# Side-chain recognition between a minibinder and a Pseudomonas HIT domain-containing protein

The starting design was an 81-residue minibinder that laid its β-sheet and a long loop against a largely helical surface of a HIT domain-containing protein from Pseudomonas. All structures and all shifts in binding described here were computed, not measured.

Target sequence: MDELRVFSNTHWIVTHRRDSRYNGYLVISSEETASGLSDLSDEAMSTLGLVMKTSERLLAKVYSPYKVMFYKLGFSPGFNAHFHVAPVSEDLLAEISKHPGYSDNPDGNDAIVFLSREYCERPLTAGEAEKQLSTVHLLRASL

Starting binder sequence: MDLNYLRFLEEDGLVQAALFEDDEGWKLAVIFSPKNPKTGKIMEIYAVAFTVPLPEPPKTEAEFRAAAEAGKAEILEKLAQ

A model of the two together, with the target as the first chain:
């Protein structure tokens, strides 16, 4: 049972990031086992634009963010090709600008690193997991 | 009609609610995002959430809103202690 799935098509699954307590941090993952985009089927690649468009529309509708940020890293082995998608709120930018380890005028690179370090990269508490599931239900209902 | 999702702004913040059904029955997921008192902007990074069981789904937008208001009140009560 994929409790974190927000939506999917034949080629792509969009889920809430499992270790993220930042609401609306999504991952677009390929159903194919290749890690690089050039190794995916043409059919999978032909649907990706619409998946990205749907993801951005959903996050814009729910969060009215300053920006919806997309990025692909893929440094870790063993993962299917995937994209990170997150709604960057003005409050997030304000928190970054106050943090002594970051720029007081943060850019997208600052947001990527801050979200990873400060909102991810540890197991969720039971309360955080409950909030994440509520977020998934909200996103599904908003499609 | 959009009886699965409701969004409304109040003096102290934004309420969003989603109606869903699982194997235990009908539920309402409520997310409350407080307003920054200095800027008036919604602070989504401080959002809190609560899921409440419903004996049956709301039949009107007014019933949906009342259920979401009750969920918000419960969240805020728990946060107060």
């Amino acid at each position: 049972m994929d409790e974190l799935r927000v939506f999917s098509n034949t080629h792509w699954i969009v889920t809430h990031r499992r270790d993220s307590r930042y609401n609306g941090y999504l991952v677009i993952s390929s159903e194919e086992t290749a890690s690089g985009l050039s190794d995916l089927s043409d059919e999978a690649m032909s649907t990706l634009g619409l998946v990205m468009k749907t993801s951005e529309r959903l996050l814009a509708k729910v969060y009215s963010p300053y920006k919806v940020m997309f990025y692909k890293l893929g440094f870790s082995p063993g993962f299917n090709a995937h994209f990170h998608v997150a709604p960057v709120s003005e409050d997030l930018l304000a928190e970054i600008s106050k943090h002594p380890g970051y720029s007081d005028n943060p850019d997208g690179n600052d947001a990527i690193v801050f979200l990873s370090r400060e909102y991810c990269e540890r197991p969720l508490t039971a309360g955080e997991a409950e909030k994440q599931l509520s977020t998934v239900h909200l996103l599904r209902a908003s499609l | 009609m959009d009886l699965n999702y409701l969004r409304f702004l109040e003096e102290d913040g934004l309420v969003q609610a989603a109606l869903f059904e699982d194997d235990e029955g009908w539920k309402l997921a409520v997310i409350f995002s407080p307003k920054n008192p200095k800027t008036g902007k919604i602070m989504e990074i401080y959002a809190v959430a609560f899921t409440v069981p419903l004996p049956e789904p709301p039949k009107t937008e007014a019933e949906f809103r009342a259920a979401a208001e009750a969920g918000k009140a419960e969240i805020l009560e728990k946060l107060a202690q």

The sheet covered one target helix. Binder Tyr5, Gln16, Ala18 and Ile31 gathered around target Leu138, while binder Phe20 lay against target His137. Binder Ala29 and Ala49 rested on target Ser134 and Lys131, respectively.

The loop reached a neighbouring acidic patch. Binder Lys41 formed a salt bridge with target Glu90, and binder Tyr46 hydrogen-bonded to target Glu95. Between them, binder Glu44 leaned on target Tyr63, and binder Ile45 nestled among target Tyr22, Asp91, Leu92 and Glu95.

## Round 1: A29H+I42N

The predicted verdict on A29H+I42N was that binding worsened, so the starting design stayed. Binder Ala29 had simply rested on target Ser134; histidine hydrogen-bonded to it and also reached target His137. Binder position 42 only grazed the target with either side chain, but nearby Glu44 lost its backbone hydrogen bond to target Asp91. An added bond did not guarantee a better interface.

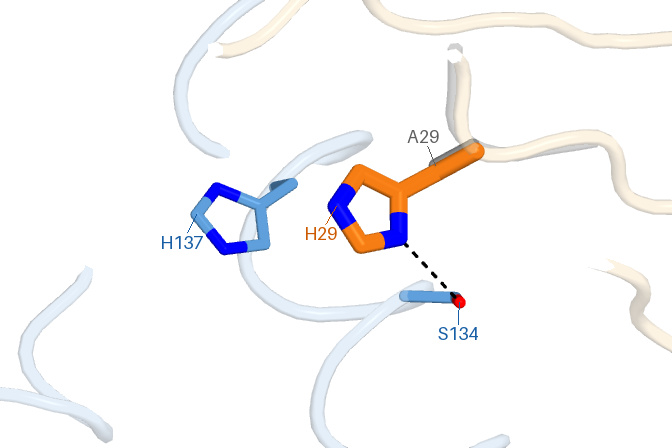
A29H beside target Ser134 and His137, with the old side chain gray, the new one orange and target residues blue. Here and below, any dashes link polar atoms that lie close in one sampled model; the description keeps to bonds found in a majority of the models.

## Round 2: F20P+I31V

By the model's reckoning, F20P+I31V was a far weaker binder than the starting design, and it could not be placed reliably. Binder Phe20 had covered target His137, and binder Ile31 had spanned target Ser134, Thr135 and Leu138. Proline lacks the backbone NH used in strand pairing, so it may have disturbed the sheet as well as removing an aromatic contact.

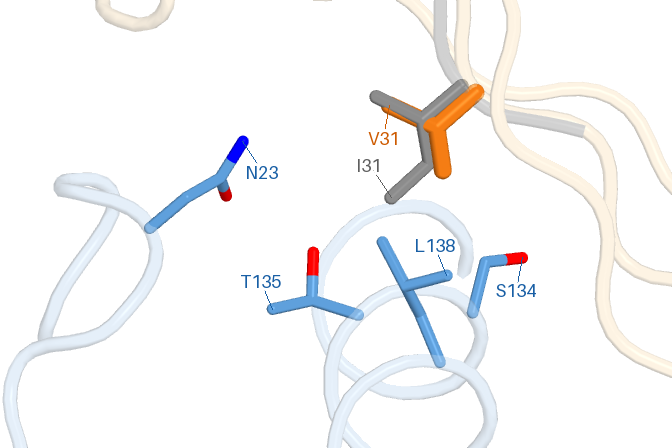
I31V with target Asn23, Ser134, Thr135 and Leu138.

## Round 3: Q16I+A29Q

As a variant of the starting design, Q16I+A29Q was predicted to bind far more weakly. No dependable complex emerged. Isoleucine could not reproduce the hydrogen bond from binder Gln16 to the backbone of target Val62, and glutamine may have been too long for the space binder Ala29 occupied against target Ser134.

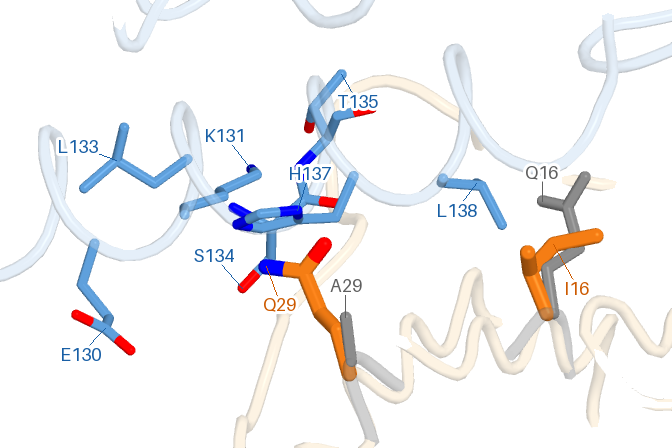
Q16I+A29Q laid onto the earlier design's pose, near target Ser134, His137 and Leu138.

## Round 4: I31V+E44Y

For I31V+E44Y, the computed verdict was improved binding, and the variant became the best design so far. Binder Val31 still touched target Leu138 but no longer reached Ser134 or Thr135. Binder Tyr44, like the glutamate before it, lay on target Tyr63 and made a backbone hydrogen bond to target Asp91.

An aromatic ring plausibly suited that spot better than a negative charge near an acidic patch, although neither change was tested alone. Since valine was tolerated here, proline became the likelier culprit in round 2.

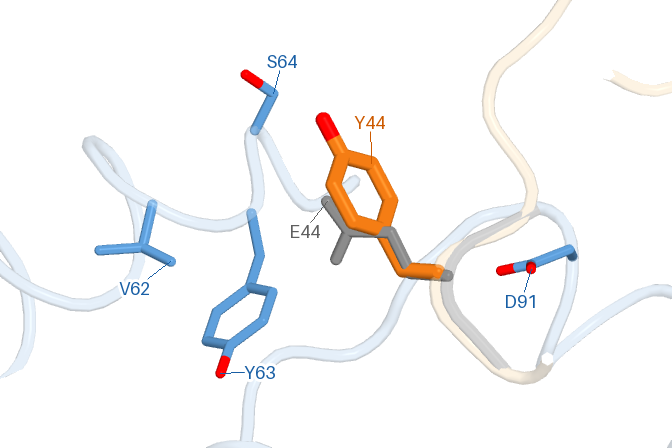
E44Y with target Val62, Tyr63, Ser64 and Asp91.

## Round 5: Q16H+A29I

The model rated Q16H+A29I a far weaker binder than the best design so far and found no convincing placement for it. Branched isoleucine may have crowded target Ser134 where binder Ala29 had fitted. A rigid histidine ring may also have been a poor substitute for flexible binder Gln16 between target Val62 and Leu138.

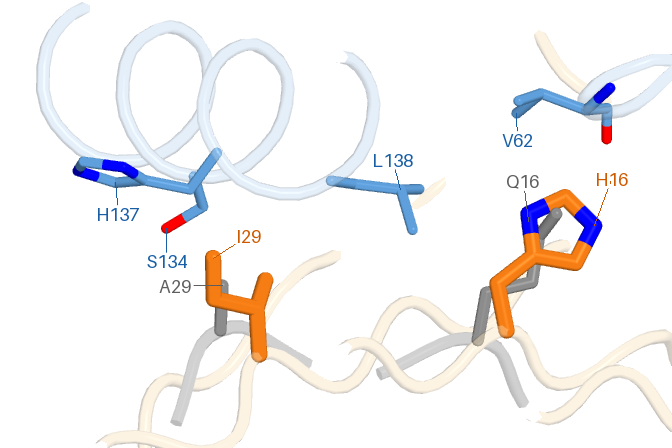
Q16H+A29I with target Val62, Ser134, His137 and Leu138.

## Round 6: Q16V+M43Y

Set against the best design so far, Q16V+M43Y was expected to bind much more weakly. Its position on the target was uncertain. Valine lacked the reach and polarity with which binder Gln16 had met target Val62 and Leu138. Binder Met43 had only brushed target Asp91, though a bulky tyrosine there could still have unsettled the loop.

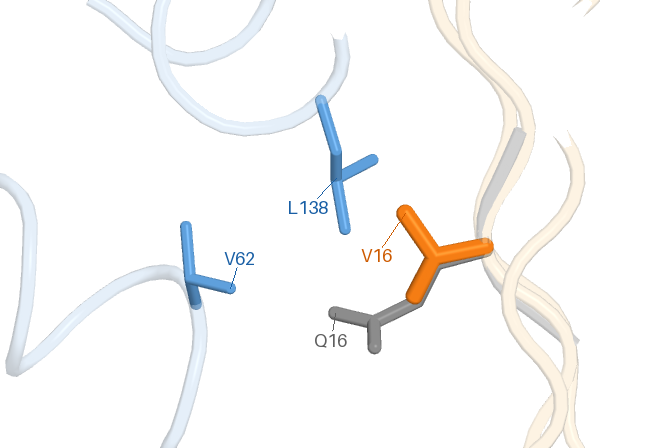
Q16V superimposed on the earlier design's pose, beside target Val62 and Leu138.

## Round 7: A17G+A18S

The verdict on A17G+A18S was a steep fall in predicted binding, with no trustworthy arrangement of the complex. Binder Ala18 had pressed against target Leu138, which binder Ala17 scarcely reached. Glycine tends to destabilize strands, and serine would bring a hydroxyl toward a hydrophobic side chain, so either small change could have mattered.

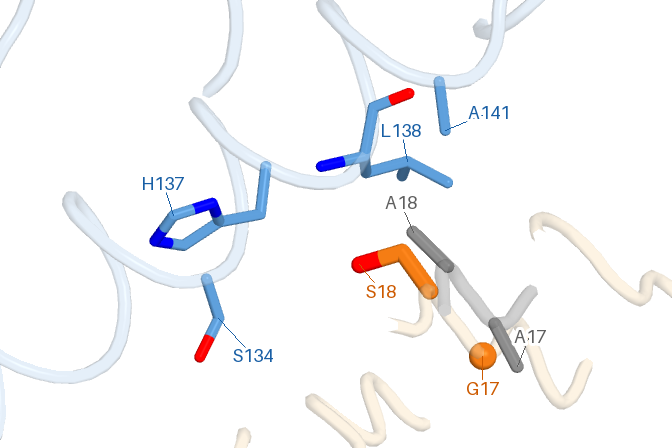
A17G+A18S with target Ser134, His137, Leu138 and Ala141.

## Round 8: Y5L+V31I

By the model's estimate, Y5L+V31I bound more strongly than the best design so far, and both changes were carried forward. Binder Tyr5 had touched target Leu138 and Ala141; leucine met Ala141 and Ser142 instead. Restoring binder Ile31 recovered the contacts with target Ser134 and Thr135.

Elsewhere, binder Ala18 moved from target Leu138 to His137, binder Arg7 switched its hydrogen bond from the backbone of target Lys61 to that of Val62, and binder Thr51 lost its bond to target Ser134. Better aliphatic packing along the helix may explain the gain, but the credit belonged to the pair.

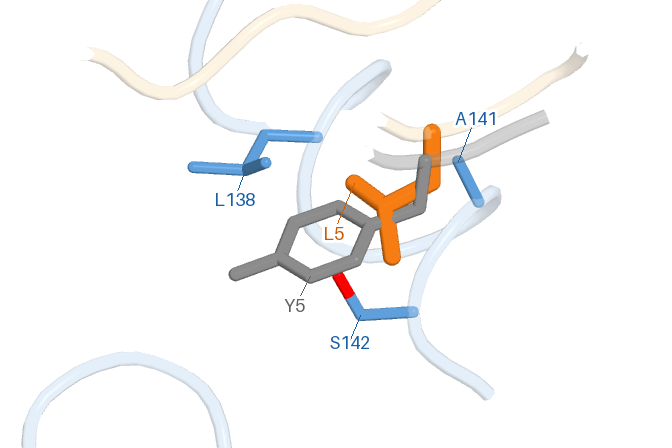
Y5L with target Leu138, Ala141 and Ser142.

## Round 9: I45E+Y46K

As a variant of the best design so far, I45E+Y46K was a far weaker binder in the prediction. Binder Glu45 kept isoleucine's contacts with target Tyr22 and Asp91 and gained a hydrogen bond to target Ser89. However, it lost target Leu92 and brought its charge close to target Asp91 and Glu95, where repulsion was likely. Binder Lys46 did not preserve tyrosine's hydrogen bond to target Glu95, hardly reaching it despite their opposite charges.

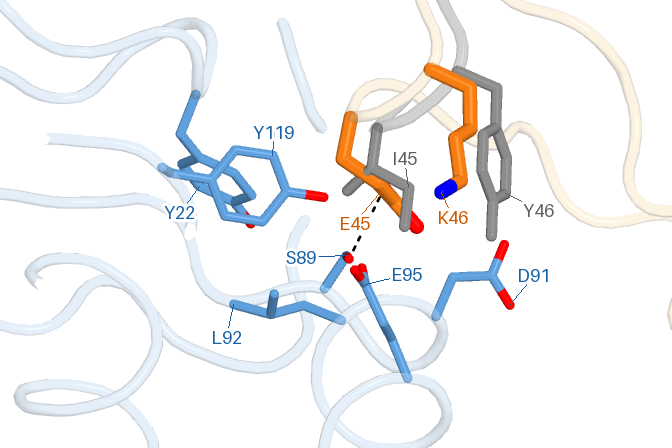
I45E+Y46K with target Tyr22, Ser89, Asp91, Leu92, Glu95 and Tyr119.

## Round 10: A18N+A49T

With A18N+A49T, computed binding worsened greatly, and the model settled on no clear complex. Binder Ala18 and Ala49 had lain against target His137 and Lys131, respectively. Larger, more polar side chains may have held the sheet away from the helix.

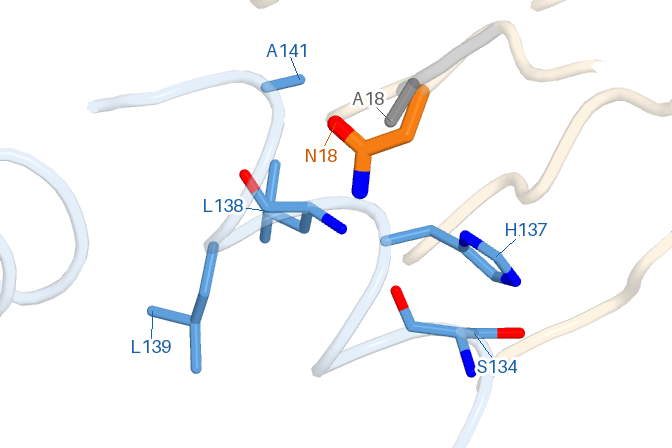
A18N laid onto the earlier design's pose, near target Ser134, His137, Leu138 and Ala141.

## Round 11: N4L+K41N

The model judged N4L+K41N about as good a binder as the best design so far, which was retained. Binder position 4 remained at the fringe of target Ala141. Binder Asn41 gave up lysine's salt bridge with target Glu90 and found no lasting partner. That bridge may have been worth little, as is common for solvent-exposed ion pairs, unless the leucine offset its loss.

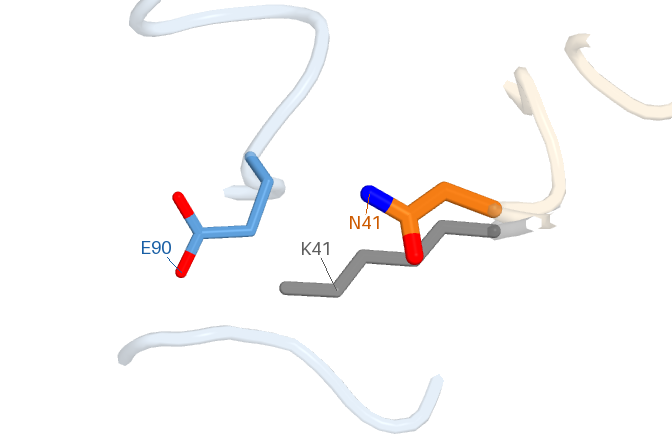
K41N with target Glu90.

## Round 12: F20I+A29E

Relative to the best design so far, F20I+A29E was predicted to be a much weaker binder, with no reliable binding geometry. Isoleucine removed the ring that binder Phe20 had presented to target His137. Glutamate added bulk and charge where binder Ala29 had met target Ser134, probably a costly place to bury a carboxylate.

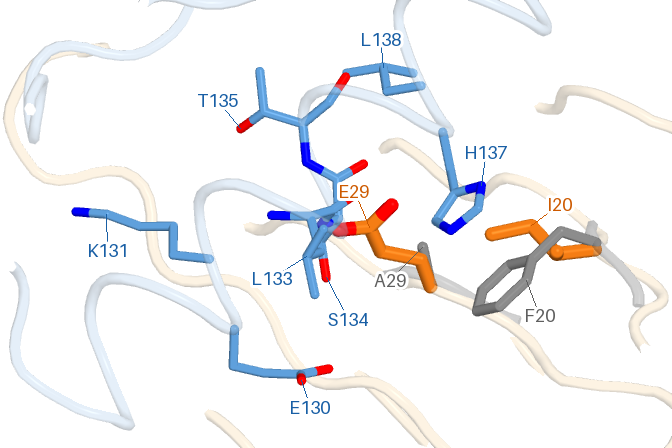
F20I+A29E superimposed on the earlier design's pose, near target Glu130, Ser134 and His137.

## Round 13: Y44L+A49Q

The modelled verdict on Y44L+A49Q was far poorer binding. The new contacts could not be established, but leucine took away the aromatic face that binder Tyr44 had laid on target Tyr63. Glutamine, like threonine earlier, may have overfilled the space between binder position 49 and target Lys131.

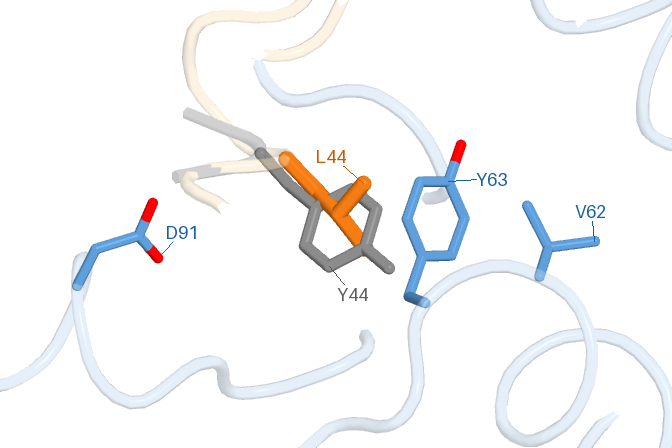
Y44L laid onto the earlier design's pose, beside target Val62, Tyr63 and Asp91.

## Round 14: F20Y+F50A

By the model's reckoning, F20Y+F50A was a stronger binder, and it became the best design so far. Binder Tyr20 kept a ring against target His137. Binder Phe50 had made no persistent target contact, and alanine only skimmed target Glu130 and Ser134.

The backbone of target Val62 exchanged hydrogen-bond partners, losing binder Arg7 and Gln16 and gaining binder Tyr44, which gave up its backbone bond to target Asp91. These contacts did not clearly explain the gain, but they suggested that the bond from binder Gln16 was dispensable.

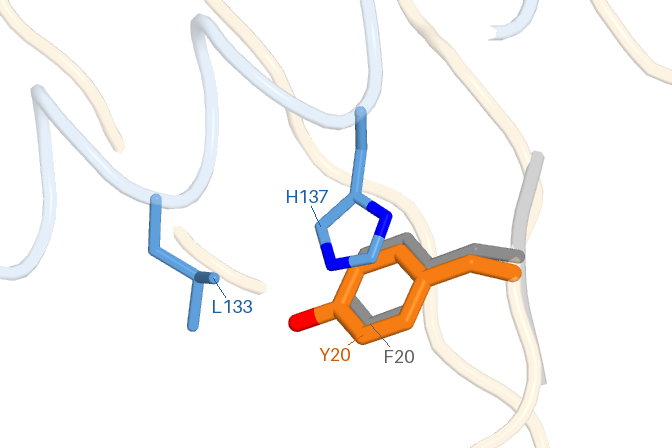
F20Y with target Leu133 and His137.

## Round 15: A29K+K78Q

As a variant of the best design so far, A29K+K78Q was computed to bind far more weakly and could not be positioned with confidence. Lys78, on the binder's helix, had formed a salt bridge with target Glu130 that neutral glutamine could not reproduce. Lysine in place of binder Ala29 again put a larger residue opposite target Ser134, suggesting that size mattered there more than charge.

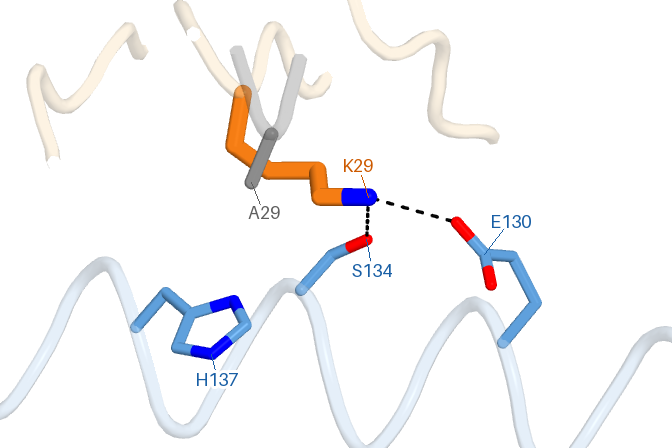
A29K with target Glu130, Ser134 and His137.

## Round 16: A49R+K78R

For A49R+K78R, the prediction was sharply worsened binding, and the complex was left unresolved. Arginine at binder position 78 preserved the charge that had paired with target Glu130. Suspicion therefore fell more on binder Arg49, which would place a long, positive side chain where alanine had touched the positive target Lys131.

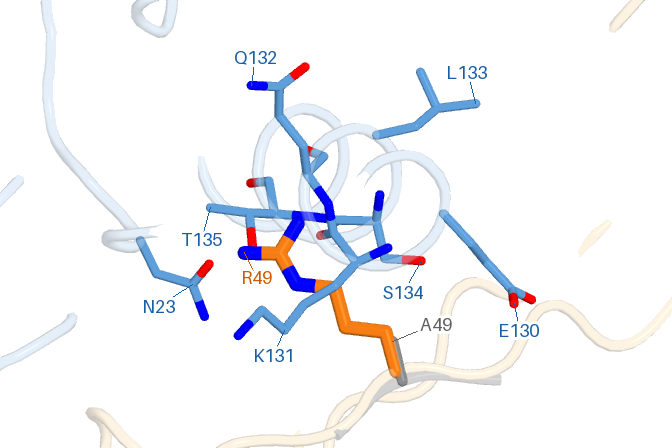
A49R superimposed on the earlier design's pose, near target Asn23, Glu130, Lys131 and Ser134.

## Round 17: L5N+Y20Q

The model ranked L5N+Y20Q as a far weaker binder than the best design so far. Both positions kept their partners and added hydrogen bonds, binder Asn5 to the backbone of target Ala141 and binder Gln20 to target His137. Meanwhile, binder Tyr44 and Thr51 lost their bonds to target Val62 and Glu130, respectively. The new amides probably repaid too little for shedding water and replacing hydrophobic and aromatic surface.

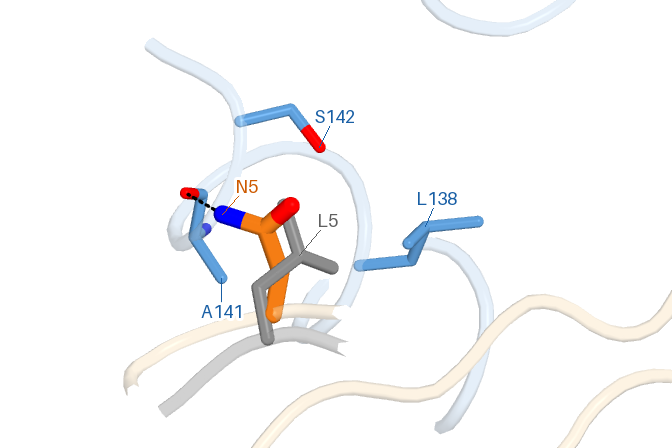
L5N with target Leu138, Ala141 and Ser142.

## Round 18: M43V+Y44K

Compared with the best design so far, M43V+Y44K was expected to bind far more weakly and was set aside. Binder Val43 still touched target Asp91, and binder Lys44 kept tyrosine's contacts with target Val62 and Tyr63. The salt bridge from binder Lys41 to target Glu90 disappeared, although round 11 had suggested it mattered little. A flexible lysine may have packed less well than a ring, or branched valine may have strained the loop.

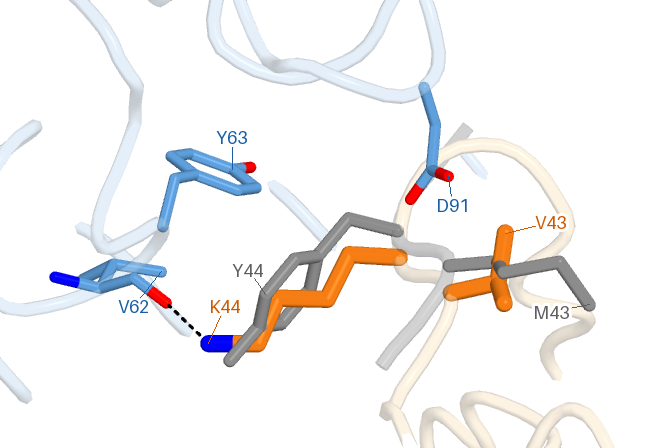
M43V+Y44K with target Val62, Tyr63 and Asp91.

## The final design and what the target wants

The best design overall came from round 14. It differed from the start by Y5L+F20Y+E44Y+F50A and was predicted to bind far better, with a confidently modelled interface.

Final binder sequence: MDLNLLRFLEEDGLVQAALYEDDEGWKLAVIFSPKNPKTGKIMYIYAVAATVPLPEPPKTEAEFRAAAEAGKAEILEKLAQ

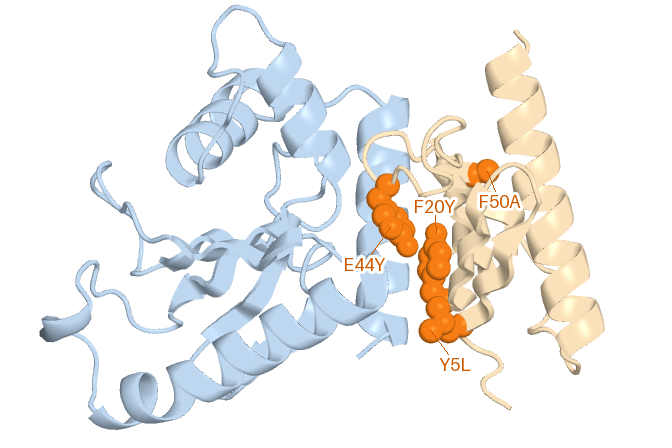
The whole final complex, with the target pale blue, the binder pale orange and side chains that differ from the start as orange spheres.

Because changes came in pairs, preferences at single positions remained inferences. Along the target helix, the predictions favored a close-fitting, mostly nonpolar sheet: binder Leu5 on target Ala141, binder Ile31 across target Ser134, Thr135 and Leu138, and an aromatic ring at binder position 20 against target His137. They also favored keeping binder Gln16 and the small alanines at positions 18, 29 and 49, since every variant that replaced one ranked lower. Binder Thr51 and Lys78 supplied polar partners for target Glu130.

In the binder's loop, the predictions favored Tyr44 against target Tyr63, hydrophobic Ile45 against target Tyr22, and Tyr46 hydrogen-bonded to target Glu95, while the charge of binder Lys41 appeared optional. They argued against acidic residues facing target Asp91 and Glu95, proline or glycine in the contacting strands, added bulk where alanine met the helix, and giving up well-packed surface for an extra hydrogen bond.